User: The target is the RQC P-site tRNA stabilizing factor from Helicobacter: MRIDKFLQSVGLVKRRVLATDMCNVGAVWLNGSCAKASKEVKAGDTISLHYLKGIEEYTILQIPALKNVPRKDTHLYIAPKTKE

The starting binder is a nanobody: QWQLVESGGGLVQAGGSLRLSCTASGFTFSILIEGWYRQTAGNEREWVAFILSRGITNYADSVKGRFTISRDNAKNTVYLQMNSLKPEDTAVYYCAAFASPSGRISDADGYWGQGTPVTVSS

This is the structural model for those sequences.
């Protein structure tokens, strides 16, 4: 699954177009490197979202089969990491 | 209603400099990511420079070493210093922000101003 689709599917980003734009400007990192929107993700990967105020990190637990994961089920697919 | 307002565009000769400013006014949303796009006639908008966490800056390859982005957080103002300008830098420059009413990316959206024209003559 592409990282831009994954971000939208698990509800970290509202729309896929916005997730794509975040990747293009370097705000989305995968395993310590800037990720292009087309980069594929897998279970065990670390996503870092870079904002003006800080960085939010998540571990991918599994790849969803659904287009949109219900909010109650997001914990099955991502887990927040402790920030440094 | 809040908006992004660009200024500082104009006509300049190749090799010259301009400084663009963008101020958020009437603002009730939290800006999460802010920067600049540009668009030439008949083309899609391309990103130019964005400022991220801890002052980390990203630039398009075409402007690296010539353009510098900075932000005054107290004034909600972002600047683009454009040096060594070339005719191919001619475009409408848009200030852009990913902003959220809650401060979380999950309810954020993209916003941009009306643009400020920059013309670089040879």
């Amino acid at each position: 699954m592409r990282i831009d689709k994954f971000l939208q599917s698990v509800g970290l980003v509202k729309r896929r177009v916005l997730a794509t734009d975040m990747c293009n400007v370097g705000a989305v990192w995968l395993n310590g490197s800037c990720a292009k929107a087309s980069k594929e993700v897998k279970a065990g990967d670390t996503i870092s979202l870079h904002y003006l105020k800080g960085i939010e990190e998540y571990t991918i637990l599994q790849i969803p089969a659904l287009k949109n994961v219900p909010r109650k089920d997001t914990h099955l697919y991502i887990a927040p990491k402790t920030k440094e | 209603q809040w908006q992004l307002v660009e200024s500082g565009g104009g006509l300049v000769q190749a090799g010259g400099s301009l400084r663009l400013s963008c101020t958020a006014s009437g603002f009730t949303f939290s800006i999460l990511i802010e920067g600049w796009y540009r668009q030439t006639a008949g083309n899609e908008r391309e990103w130019v420079a964005f400022i991220l966490s801890r002052g980390i800056t990203n630039y398009a390859d075409s402007v690296k070493g010539r353009f510098t982005i900075s932000r005054d957080n107290a004034k909600n103002t972002v600047y683009l210093q454009m040096n060594s300008l070339k005719p191919e830098d001619t475009a409408v420059y848009y200030c852009a922000a990913f902003a959220s009413p809650s401060g979380r990316i999950s309810d954020a959206d993209g916003y941009w101003g009306q643009g400020t024209p920059v013309t670089v003559s040879s």

Where do they meet?

Reply: Nothing here is measured in a lab: the structures are computed, and each effect is judged by how a prediction model rates the interface. Numbering is sequential along each chain, with no antibody scheme.

The binder's CDR1 and CDR2 loops meet target His50, Tyr51 and Leu52, partly through backbone hydrogen bonds. Framework Trp47 and CDR2 Phe50 cover target Val25, while CDR3 reaches target Arg15, Leu18, Asp21, Met22 and Tyr51.

User: What does p.Leu52Met/p.Ser106Tyr do to the binder?

Reply: Binder Leu52 in CDR2 rests on target Ala27, and Ser106 in CDR3 grazes target Gly11, Leu12 and Lys14. The candidate scores below the start, which remains the running best. The model cannot place it reliably, so there are no contacts to interpret, and neither mutation can be blamed alone.

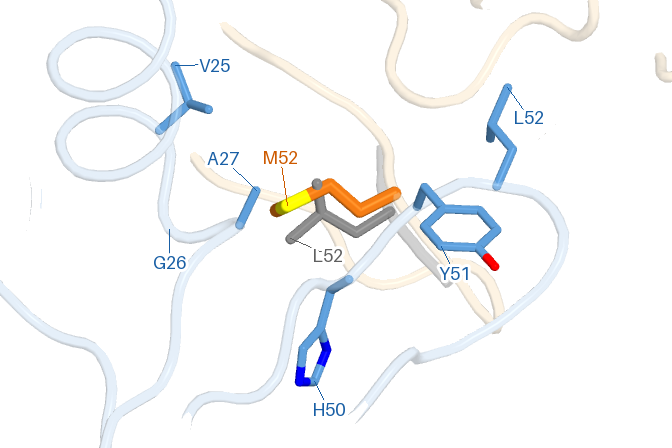
Binder p.Leu52Met near target Ala27 and His50, with the old side chain gray, the new one orange and target residues blue. In every panel, a dashed line is a polar contact in that particular model; the description keeps to bonds found in a majority of the models.

User: And p.Phe98Thr?

Reply: Phe98 in CDR3 lies against target Leu18, Asp21 and Met22. The mutation is predicted to weaken binding and is dropped. No dependable pose emerges, though threonine is plausibly too small to cover this helical patch.

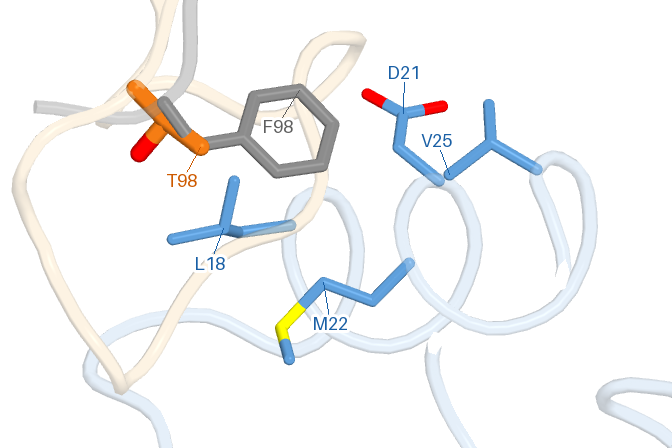
Binder p.Phe98Thr, laid onto the earlier design's pose, beside target Leu18, Asp21 and Met22.

User: What about p.Leu52Val?

Reply: This shortens the binder leucine on target Ala27. The candidate scores about level with the start and is not kept. Valine still reaches Ala27, which may be enough, although binder Ser53 loses contact with target Gly54.

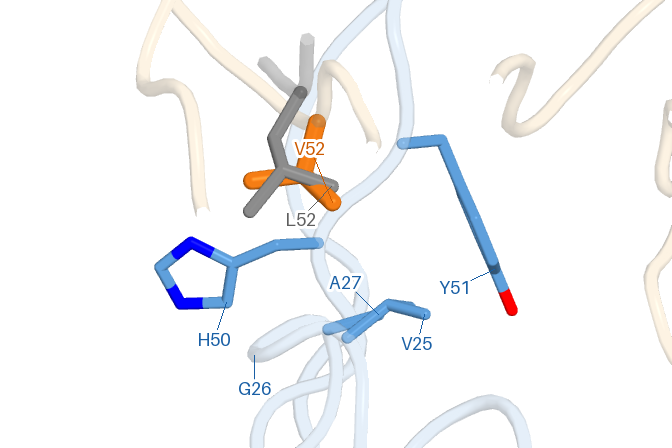
Binder p.Leu52Val near target Gly26, Ala27 and His50.

User: How does p.Gly110Lys fare?

Reply: Gly110 in CDR3 only brushes target Leu18. The mutation is predicted to strengthen binding greatly, making this the running best. Lys110 forms a salt bridge with target Asp21, so the gain probably comes from offering that acid a positive partner where there was no side chain.

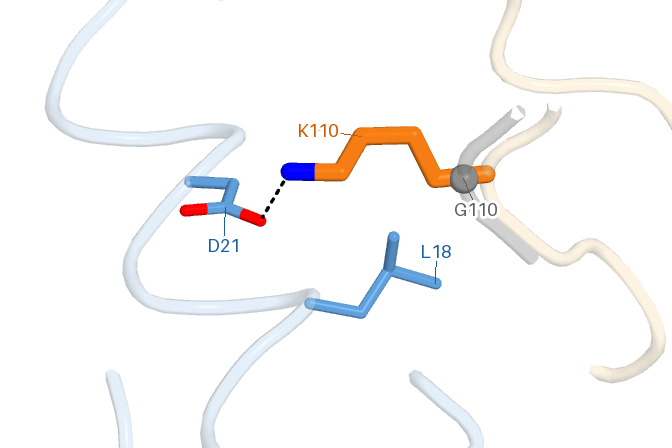
Binder p.Gly110Lys with target Leu18 and Asp21.

User: What happens with p.Ser53Ile?

Reply: Ser53 in CDR2 hydrogen-bonds to target His50, pairs backbones with target Tyr51 and touches target Gly54. The candidate is far less likely to bind, by the model, than the running best. Isoleucine keeps the backbone pairing and touches target Gly54 and Ile55, but has no hydroxyl for His50. Extra packing apparently cannot replace that polar bond.

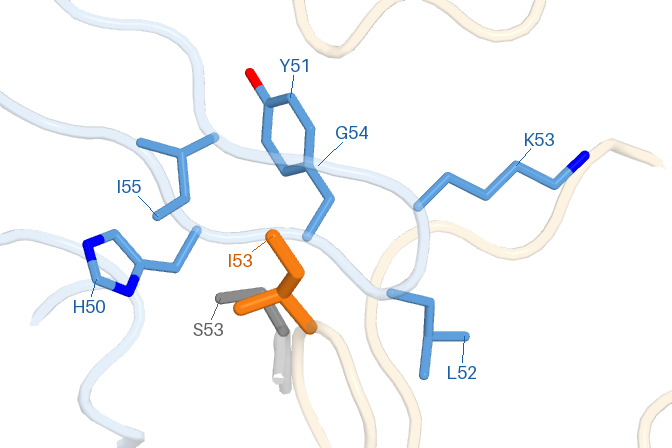
Binder p.Ser53Ile beside target His50, Tyr51, Gly54 and Ile55.

User: And p.Ser106Tyr/p.Asp109Phe?

Reply: In the running best, CDR3 Ser106 shares a backbone hydrogen bond with target Leu12, and nearby Asp109 forms salt bridges with target Lys14 and Arg15. The pair scores above that design, and both mutations carry forward.

Tyr106 lies along target Gly11, Val13 and Lys14, pairing backbones with Lys14, while Phe109 leans on Arg15. Binder Leu52 and Lys110 gain packing against target His50 and Asp21 respectively, and binder Leu32 leaves target Tyr51. Aromatic coverage of this loop may outweigh the lost salt bridges, but the credit cannot be divided.

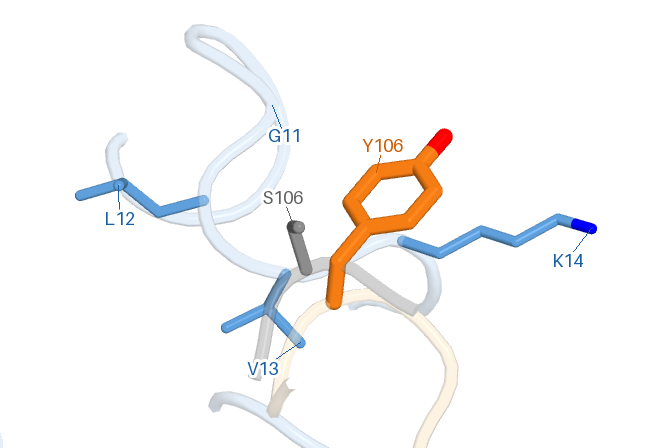
Binder p.Ser106Tyr along target Gly11, Leu12, Val13 and Lys14.

User: What does p.Phe98Tyr do?

Reply: It adds a hydroxyl to the binder ring covering target Leu18, Asp21 and Met22. Predicted binding weakens, so phenylalanine stays. Tyr98 hydrogen-bonds to Asp21 but loses Met22, and binder Lys110 no longer packs against Asp21. Together with the threonine result, this suggests the patch prefers a large, wholly nonpolar side chain.

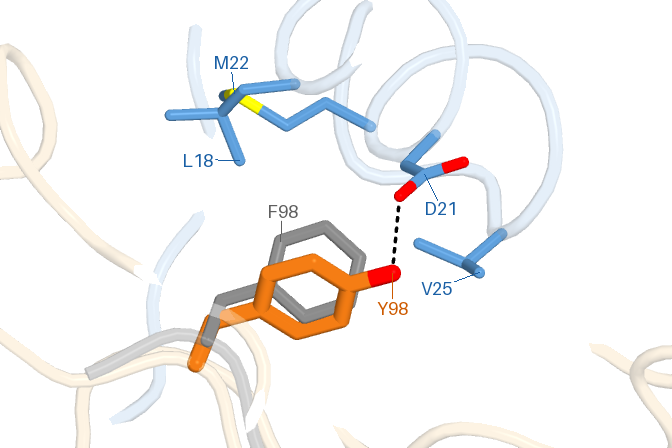
Binder p.Phe98Tyr against target Leu18, Asp21 and Met22.

User: How about p.Ile31Phe?

Reply: Ile31 in CDR1 makes only glancing contact with target Leu52. This candidate scores below the running best. The ring is just as marginal there, and binder Lys110 loses its packing against target Asp21, but the contacts offer no clear explanation.

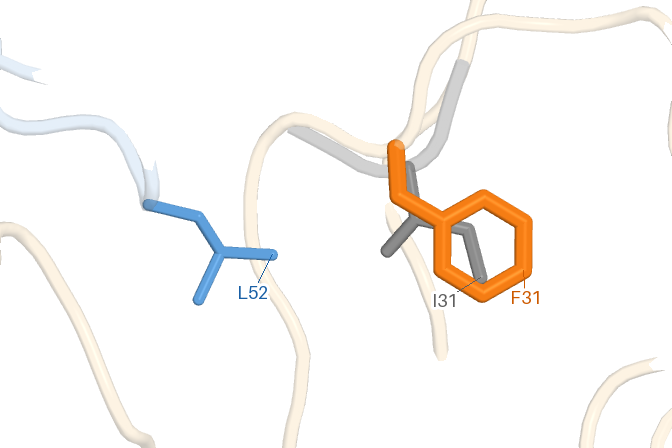
Binder p.Ile31Phe near target Leu52.

User: And p.Ile105Tyr?

Reply: Ile105 in CDR3 sits against target Met22 and Tyr51. By the model, the candidate is far more likely to bind, and it becomes the running best.

Tyr105 keeps those contacts and reaches target Leu49 and His50. It hydrogen-bonds to the His50 backbone, while its own backbone bonds to Tyr51. Neighbors shift too: binder Leu32 regains target Tyr51, for example, and binder Ile33 loses target Met22. Tyrosine probably suits this spot because its ring fills the space between helix and strand while its hydroxyl finds a backbone partner.

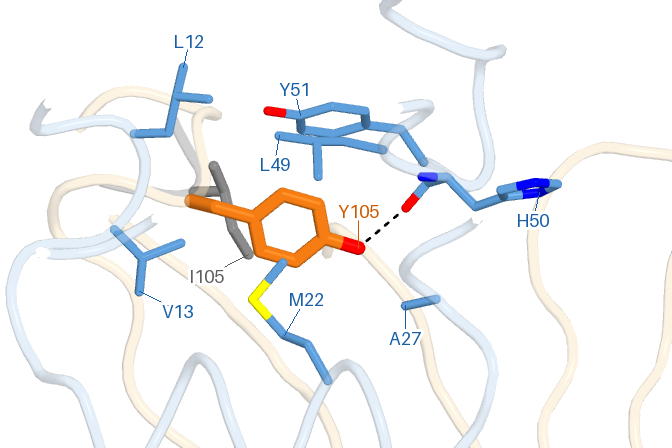
Binder p.Ile105Tyr among target Met22, Leu49, His50 and Tyr51.

User: What comes of p.Leu52Phe?

Reply: Binder Leu52 now touches target Gly26, Ala27 and His50. Predicted binding is essentially unchanged, so leucine stays. Phenylalanine covers the same residues, suggesting some latitude in size. Binder Ser53 loses its hydrogen bond to His50 here as well, so that bond alone may not explain the cost of p.Ser53Ile.

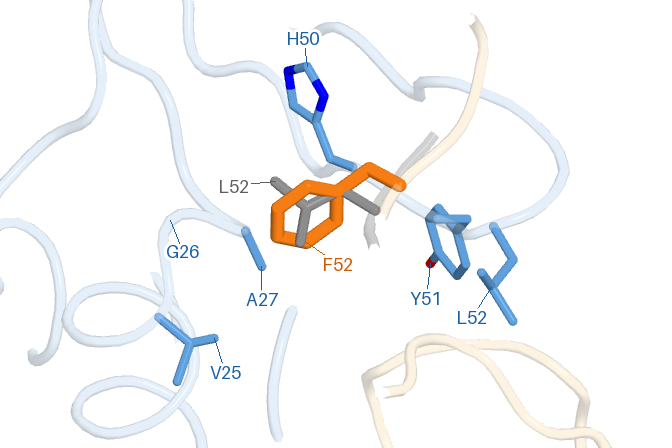
Binder p.Leu52Phe beside target Gly26, Ala27 and His50.

User: And p.Ile51Met?

Reply: Ile51 in CDR2 contacts target Leu52. The candidate roughly ties with the running best and is not adopted. Methionine makes the same contact, so either hydrophobic side chain seems to serve.

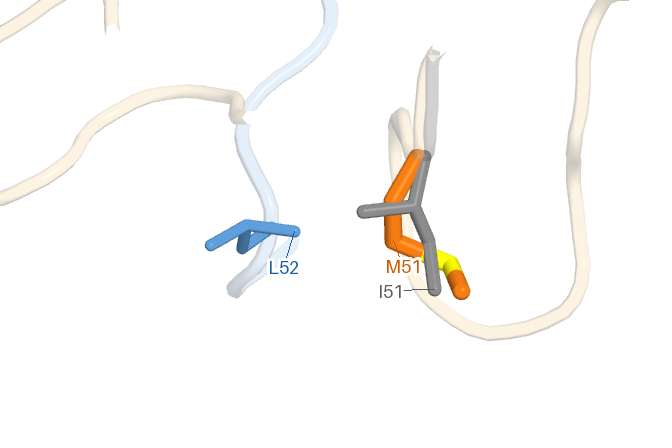
Binder p.Ile51Met next to target Leu52.

User: What about p.Leu32Val/p.Phe50Leu?

Reply: Leu32 in CDR1 rests on target Tyr51 and pairs backbones with target Leu52, while binder Phe50 covers target Val25. The candidate scores far below the running best. Both smaller residues keep those contacts, but binder Trp47 loses a hydrogen bond to the target Asn24 backbone, and CDR2 loses packing against target Gly26 and Leu52. Although binder Ser53 gains bonds to the target backbone, the reduced bulk may unsettle the surrounding fit.

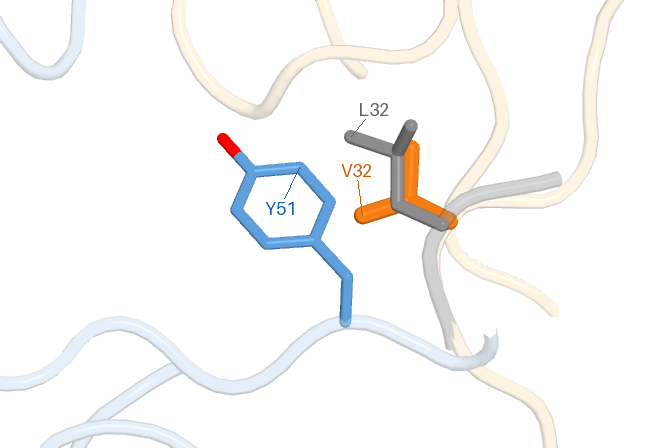
Binder p.Leu32Val beside target Tyr51.

User: How does p.Ile33Pro do?

Reply: Ile33 in CDR1 leans on target Tyr51. The mutation is predicted to weaken binding sharply and is set aside. Proline touches target His50 as well as Tyr51, yet the backbone bonds from binder Leu32 to target Leu52 and from binder Ser53 to target Tyr51 disappear. Its rigid ring probably distorts the geometry those bonds need.

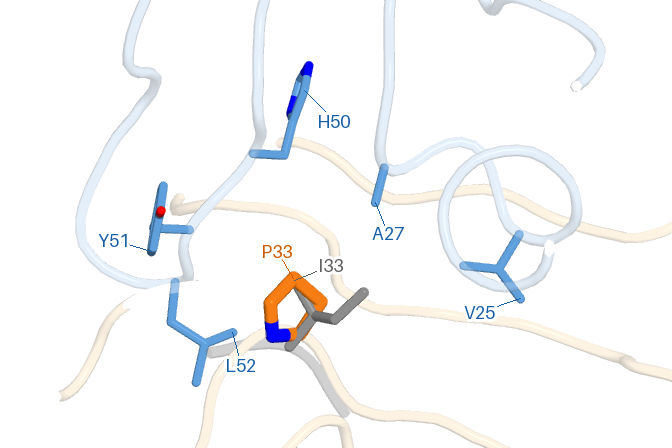
Binder p.Ile33Pro near target His50, Tyr51 and Leu52.

User: And p.Tyr105Val/p.Tyr106His?

Reply: Binder Tyr105 spans target Met22 and Leu49 through Tyr51. Binder Tyr106 touches target Gly11 and Lys14 and pairs backbones with target Leu12 and Lys14. The model rates this candidate far less likely to bind, so both tyrosines stay.

Val105 touches target Val13, Met22 and Tyr51, but loses Leu49, His50 and the hydrogen bonds. His106 keeps the backbone pairing and bonds to the Gly11 backbone. The loss at 105 is the likelier cause, given p.Ile105Tyr, though this pair does not isolate it.

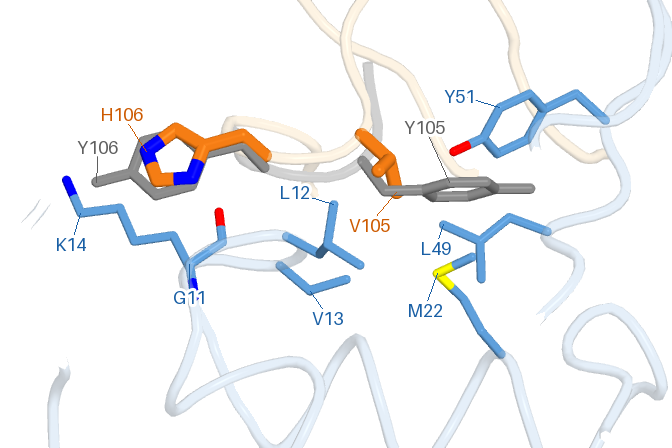
Binder p.Tyr105Val/p.Tyr106His with target Gly11, Lys14, Met22 and Tyr51.

User: What does p.Phe50Leu do alone?

Reply: It removes the binder ring over target Val25. The candidate falls far below the running best. Leucine still touches Val25, but again binder Trp47 loses its bond to target Asn24, and CDR2 its packing against target Gly26 and Leu52. The ring likely supports those neighboring contacts. This mutation could account for the earlier pair's drop, leaving the effect of p.Leu32Val unknown.

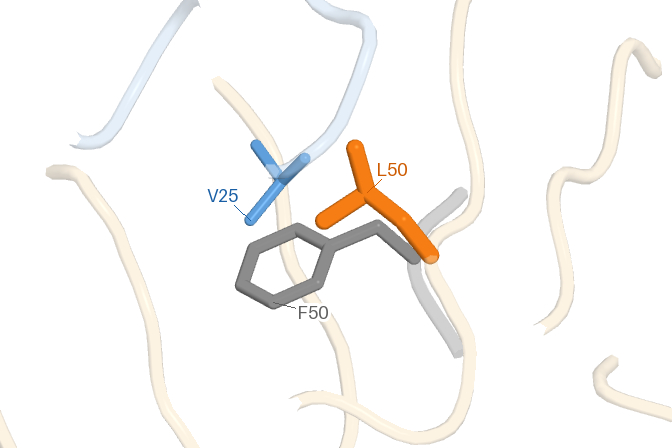
Binder p.Phe50Leu against target Val25.

User: And p.Ala108Ile/p.Lys110Arg?

Reply: Ala108 in CDR3 skims target Arg15 and Leu18, and binder Lys110 forms the salt bridge with target Asp21. Together the mutations are predicted to weaken binding greatly, and neither is kept. Ile108 reaches target Val13, Leu18 and Met22, and Arg110 retains the bridge, but binder Phe109 comes off Arg15. Added bulk may displace the loop, though either mutation could be responsible.

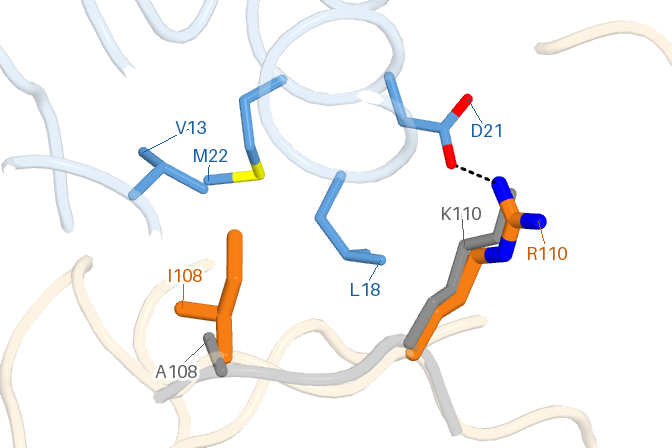
Binder p.Ala108Ile/p.Lys110Arg near target Val13, Leu18, Asp21 and Met22.

User: Which design is best overall, and what does this target want?

Reply: The best carries p.Ile105Tyr/p.Ser106Tyr/p.Asp109Phe/p.Gly110Lys and scores far above the start: QWQLVESGGGLVQAGGSLRLSCTASGFTFSILIEGWYRQTAGNEREWVAFILSRGITNYADSVKGRFTISRDNAKNTVYLQMNSLKPEDTAVYYCAAFASPSGRYYDAFKYWGQGTPVTVSS

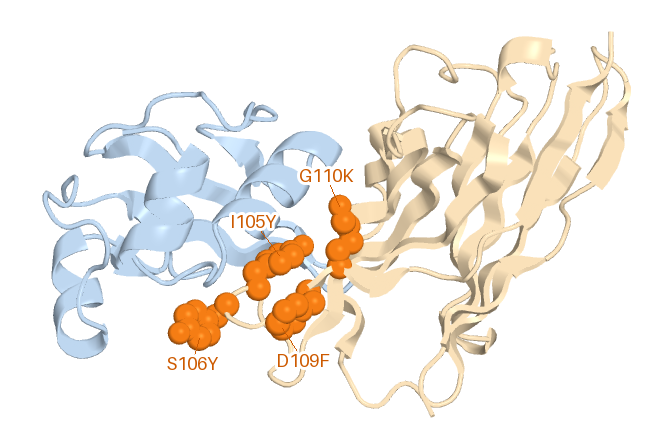
The whole final complex, with the target pale blue, the binder pale orange and side chains that differ from the start as orange spheres.

The predictions favor a CDR3 with tyrosine at 105, reaching from target Met22 to the His50 backbone, and lysine at 110, opposite target Asp21. Binder Tyr106 and Phe109 are favored as a pair along the target loop from Gly11 to Arg15.

They also favor keeping phenylalanine at binder 50, over target Val25, and at binder 98, over target Leu18 and Met22. Binder 53 does better small and polar, and the backbone bonds from binder 32 and 53 to target Leu52 and Tyr51 appear worth preserving. There is more freedom at binder 51, which tolerates methionine, and 52, which tolerates valine or phenylalanine.

In the binder, the predictions argue against proline at 33, isoleucine at 53, phenylalanine at 31, shrinking the rings at 50, 98 or 105, adding a hydroxyl at 98, and enlarging 108 and 110 together. A new contact often fails to improve predicted binding when the contacts around it are lost.